The target was the PhiH1 repressor-like protein from Halobacteria.

Target sequence: MDESTTDASDEPAAETESENEAEQETDAEWMDPADKPILEFLQSEDAFEPSQLDEAGLCPGNFGAYRCRELTKYGLLNNPMTGVYEVSERGEQYLDGELDPSELEPDE

Starting antibody Fv, numbered sequentially along each chain: VH: QVQLVQSGAEVKKPGASVKVSCKASGYTFTNHYIHWVRQAPGQGLEWMGYINTKSGKTKYNEKFRGKATMTSDTSASTAYMELSSLRSDDTAVYYCARYDKSREVLLYWGQGTTVTVSS VL: DIVMTQSPSTLSASVGDRVTITCKASQDIDSYLAWYQQKPGKAPKLLISDADKLASGVPSRFSGSGSGTEFTLTISSLQPDDFATYFCQQGSKLPMTFGQGTKLEIK

All structures and binding outcomes described here were predicted by computation, not measured.

## Trial 1: light S92L

Light S92, in CDR-L3, only grazed target T82. Under S92L, predicted affinity held about steady, and the parent was kept. Leucine made the same marginal contact, so its extra hydrophobic surface probably went unused.

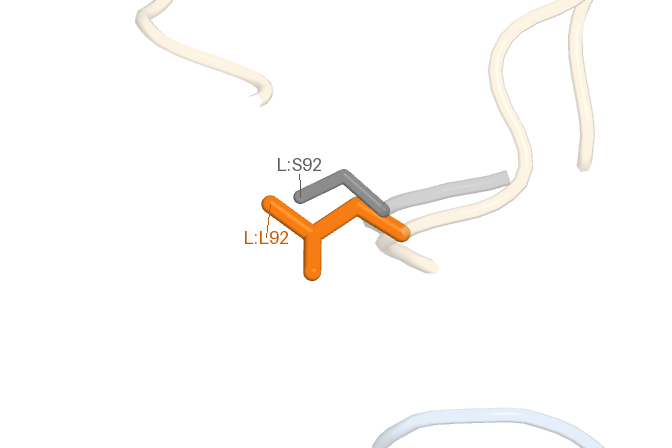
Light S92L, with no target residue near enough to draw; close-ups show old side chains gray, new ones orange and target residues blue. Dashes in these pictures mark polar contacts in a single prediction; a bond that most other predictions lack is treated as absent in the text.

## Trial 2: heavy Y99W

Heavy Y99, in CDR-H3, lay against target P80 and M81 and hydrogen-bonded to the backbone and side chain of target T82. Y99W seemed to hurt predicted binding and was dropped. No reliable pose emerged, but tryptophan is bulkier and lacks the hydroxyl that probably suited this loop.

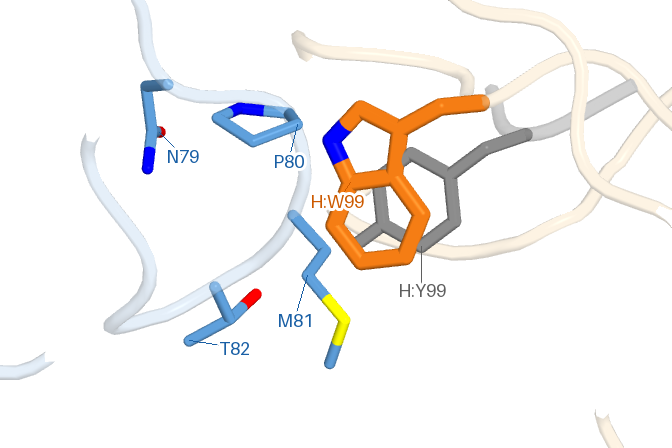
Heavy Y99W with target N79, P80, M81 and T82.

## Trial 3: heavy N52S + heavy Y99E

Heavy N52, in CDR-H2, hydrogen-bonded to target E86, while heavy Y99 held target P80 through T82. Modelled binding under N52S + Y99E was severely impaired, and the parent stood. The complex could not be placed with confidence. Losing tyrosine's ring and adding negative charge near an acidic target were plausible causes, although neither mutation was tested alone.

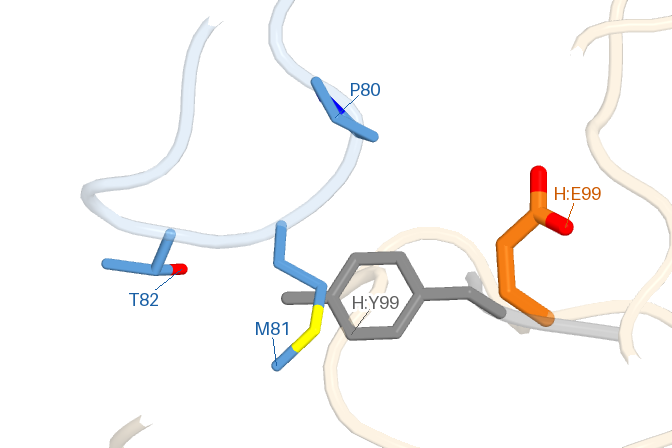
Heavy Y99E with target P80, M81 and T82.

## Trial 4: heavy K101Q

Heavy K101, in CDR-H3, hydrogen-bonded to the backbone of target N79. Introduced into the binder, K101Q compromised predicted affinity and was discarded. Glutamine kept that bond, and heavy Y33 and H35 gained bonds to target N78 and P80, but heavy K57 lost its salt bridge to target E92. Lysine's charge may have mattered more than its hydrogen bond.

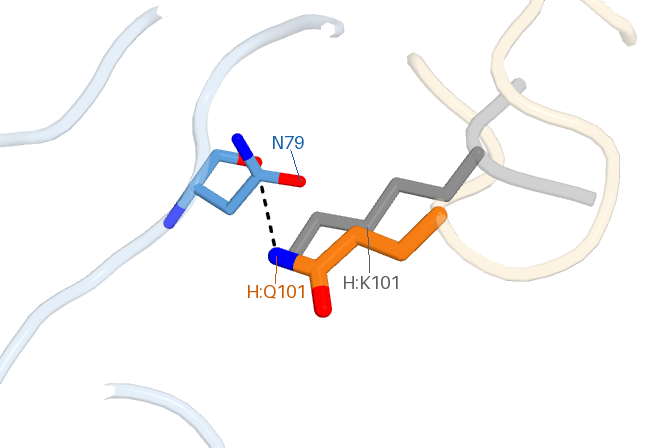
Heavy K101Q with target N79.

## Trial 5: heavy T58K

Heavy T58, in CDR-H2, had no persistent contact with the target. The computed effect of T58K on binding was roughly neutral, leaving the parent unchanged. Lysine found no partner either. Elsewhere, heavy K57 settled against target E86, and heavy K101 lost its backbone bond with little apparent cost.

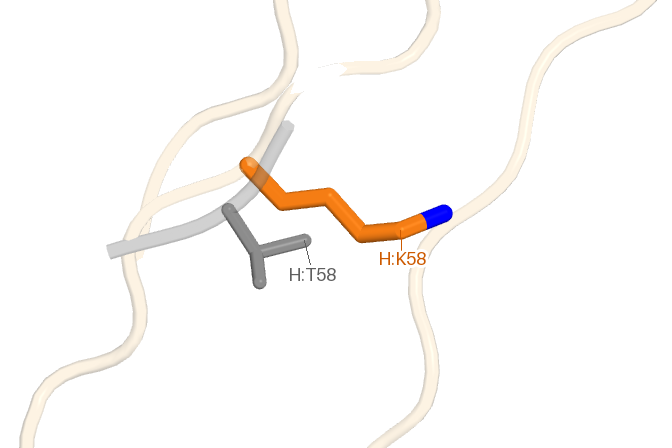
Heavy T58K, with no target residue near enough to draw.

## Trial 6: heavy K101E

This mutation reversed the charge of the lysine bonded to target N79. Benchmarked against the parent, K101E ranked lower for predicted binding and was set aside. Glutamate only brushed target N79, and heavy N52 lost its bond to target E86, although heavy Y33 and H35 gained contacts as with glutamine. Both replacements suggested a preference for positive charge here.

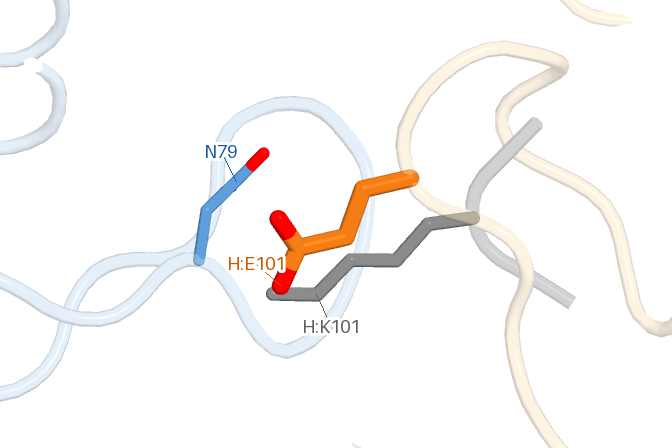
Heavy K101E with target N79.

## Trial 7: heavy Y33R + heavy K57Y

Heavy Y33, in CDR-H1, rested on target P80 and E86 and hydrogen-bonded to the latter. Heavy K57 bonded to the backbone of target V87 and paired with target E92. Under Y33R + K57Y, predicted affinity fell sharply, and the pair was dropped. The pose was uncertain, and lost aromatic packing, a lost salt bridge or both could have been responsible.

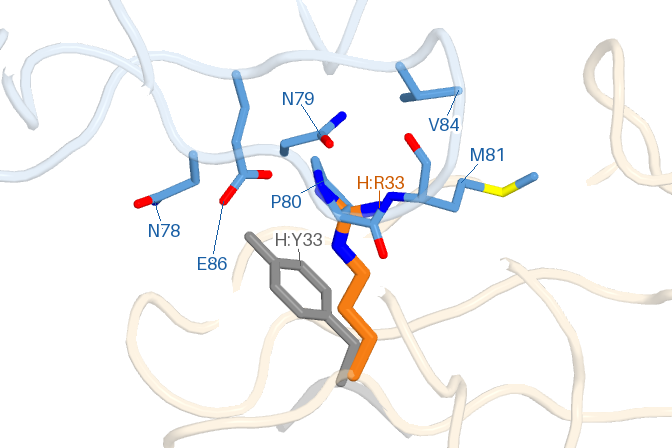
Heavy Y33R, laid onto the parent's pose, with target N78, P80 and E86 among its neighbours.

## Trial 8: heavy K57W + heavy T58R

These mutations replaced the lysine that engaged target V87 and E92, along with its unengaged neighbour. Together they seemed to hurt modelled binding and were not retained. Tryptophan lay against target Q43 and E86, arginine formed a salt bridge with target E45, and heavy K59 reached target S44 and E45. These gains perhaps failed to repay the loss of lysine's polar contacts, though the two mutations' effects could not be separated.

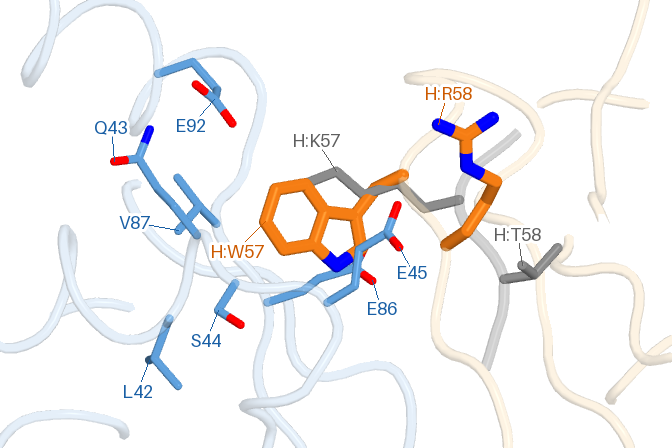
Heavy K57W + heavy T58R with target residues including Q43, E45, E86, V87 and E92.

## Trial 9: light L94P

Light L94, in CDR-L3, touched target M81 and V84, and its backbone hydrogen-bonded to target E49. Predicted binding under L94P was improved, and this variant became the parent. Proline, which has no backbone NH, gave up the bond and nestled against target E49 and V84. Heavy Y33 gained target N78 and heavy H35 gained target M81, while heavy K101 lost its backbone bond. The ring may have stiffened CDR-L3 in a complementary shape.

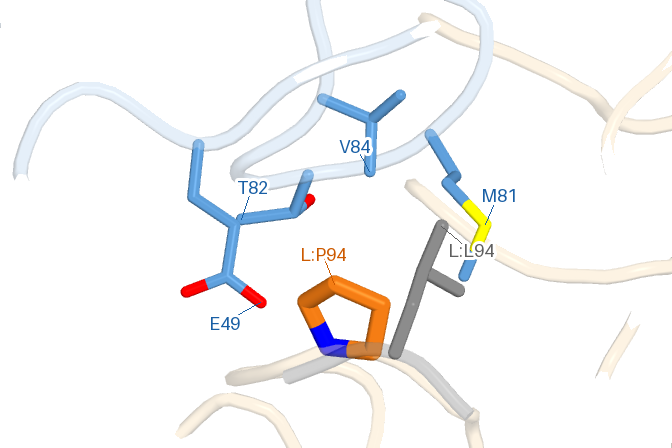
Light L94P with target E49, M81, T82 and V84.

## Trial 10: heavy Y50T

In the new parent, heavy Y50 of CDR-H2 covered target P80, M81 and V84. The effect of Y50T on computed binding was strongly negative, so tyrosine stayed. Threonine reached only target P80, and light Y32 lost touch with target T82, although heavy K59 gained target E86. The short side chain probably left the nonpolar patch poorly covered.

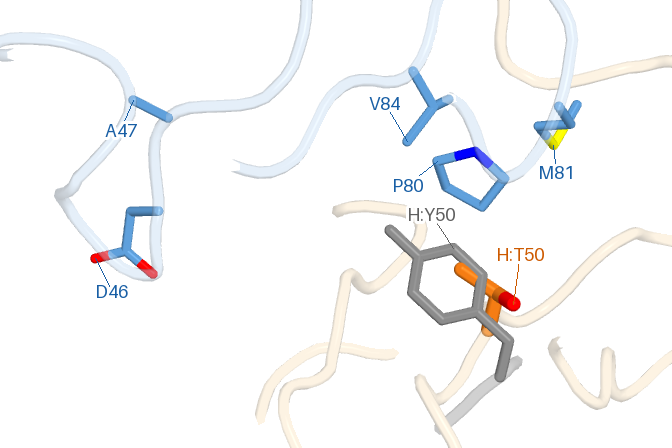
Heavy Y50T with target D46, A47, P80, M81 and V84.

## Trial 11: light P94R

Light P94 sat against target E49 and V84. Compared with the parent, P94R ranked far lower for predicted binding and was discarded. No dependable pose was obtained. Arginine might have paired with target E49, but the site apparently preferred a compact nonpolar residue.

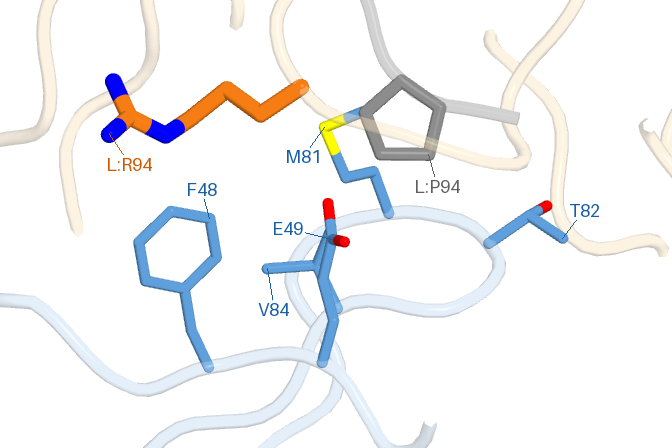
Light P94R with target F48, E49, M81, T82 and V84.

## Trial 12: light M96W

Light M96, in CDR-L3, leaned on target M81. Set against the parent, M96W ranked far lower for modelled binding, and methionine was kept. Tryptophan still touched target M81, now joined by light P94, but heavy E104 lost its hydrogen bond to target T82. These modest changes did not explain so large a drop; the rigid ring may have crowded the site.

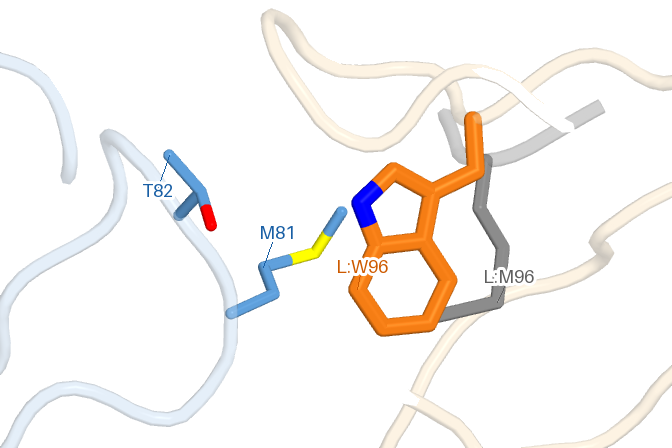
Light M96W with target M81 and T82.

## Trial 13: heavy Y50F + light D52S

Heavy Y50 covered target P80, M81 and V84, whereas light D52, in CDR-L2, made no lasting contact. Under Y50F + D52S, predicted affinity went up, and both mutations joined light L94P in the parent. Phenylalanine kept tyrosine's contacts and added target F48, while serine remained unengaged. Packing against target E86 passed from heavy Y33 to heavy N52. Better hydrophobic fit, reduced negative charge or both may have helped.

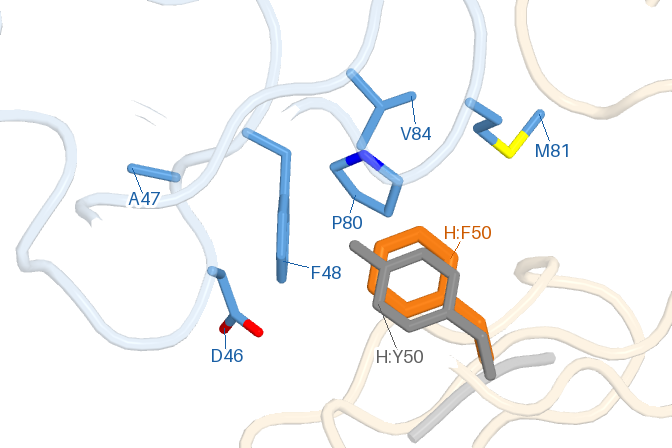
Heavy Y50F with target residues including F48, P80, M81 and V84.

## Trial 14: heavy Y33I

Heavy Y33 now hydrogen-bonded to target N78 and E86 and lay against target N78 and P80. Y33I appeared to hurt predicted binding badly and was dropped. Isoleucine retained only target P80, and heavy H35, W47 and F50 lost contacts with target P80, M81 and F48, respectively. Tyrosine probably both supplied hydrogen bonds and seated the target loop for its neighbours.

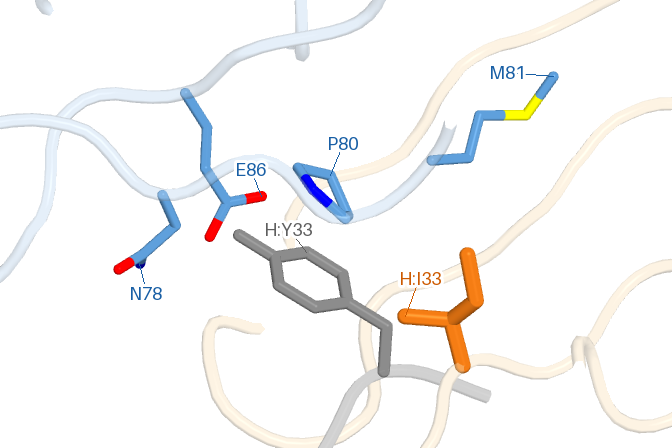
Heavy Y33I with target N78, P80, M81 and E86.

## Trial 15: heavy K59W

Heavy K59, in CDR-H2, ran alongside target F48 and V84 and formed a salt bridge with target E49. Computed binding under K59W was impaired, and the parent stood. Tryptophan kept only target F48, which heavy F50 and K57 no longer touched, and other contacts shifted. Lysine's slender hydrocarbon stem and charged tip likely suited this mixed surface better.

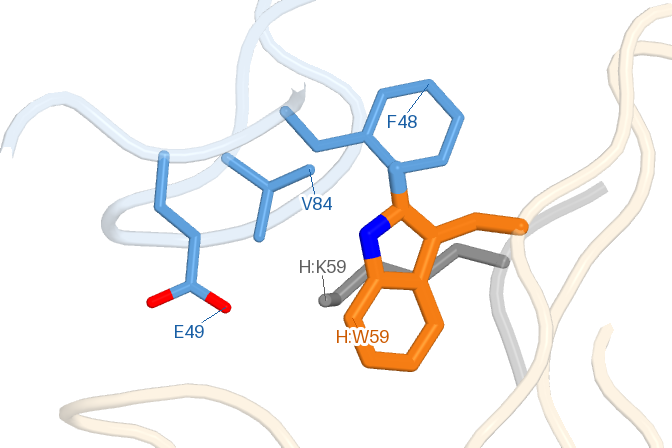
Heavy K59W with target F48, E49 and V84.

## Trial 16: light Y32T

Light Y32, in CDR-L1, rested against target T82. Once introduced, Y32T gave improved predicted affinity and was carried forward. Threonine made no stable contact, but light P94 gained one with target G83. Removing the ring may have let CDR-L3 settle closer, though the contacts offered only a partial explanation.

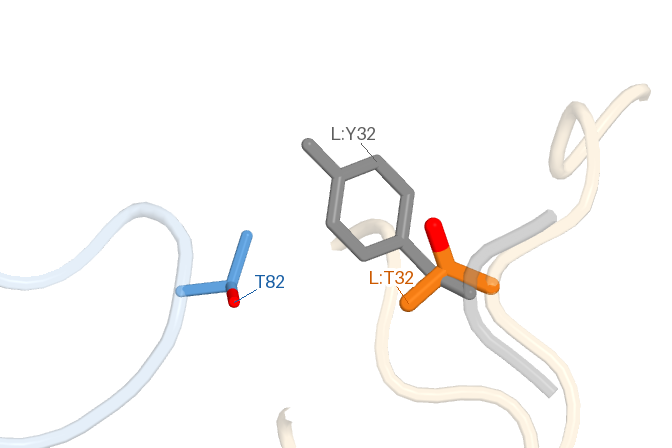
Light Y32T with target T82.

## What the predictions favored

The best design combined heavy Y50F + light Y32T + light D52S + light L94P and ranked far above the start for predicted binding, with a confidently modelled interface.

Final sequence: VH: QVQLVQSGAEVKKPGASVKVSCKASGYTFTNHYIHWVRQAPGQGLEWMGFINTKSGKTKYNEKFRGKATMTSDTSASTAYMELSSLRSDDTAVYYCARYDKSREVLLYWGQGTTVTVSS VL: DIVMTQSPSTLSASVGDRVTITCKASQDIDSTLAWYQQKPGKAPKLLISDASKLASGVPSRFSGSGSGTEFTLTISSLQPDDFATYFCQQGSKPPMTFGQGTKLEIK

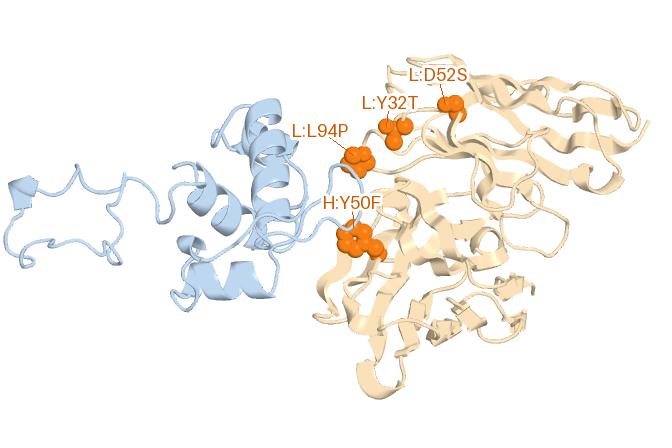
The final complex, with the target pale blue, the binder pale orange and the mutated side chains as orange spheres.

The predictions favored a close fit around the target loop from N78 to E86. That meant tyrosines at heavy 33 and 99, combining packing with hydrogen bonds, and an aromatic ring at heavy 50, over target F48, P80, M81 and V84. In the light chain, they favored compact proline at 94, flexible methionine at 96 and threonine over tyrosine at 32.

Around this core, heavy N52 and E104 supplied hydrogen bonds, and positive side chains suited the acidic surface: heavy K54, K59 and R65 paired with target E89, E49 and D46. Lysine was also preferred at heavy 101 and, on the evidence of paired mutations only, at heavy 57. The changes to avoid were stripping the central heavy-chain rings, replacing interface lysines, putting arginine at light 94 and introducing tryptophan at the contact positions tried.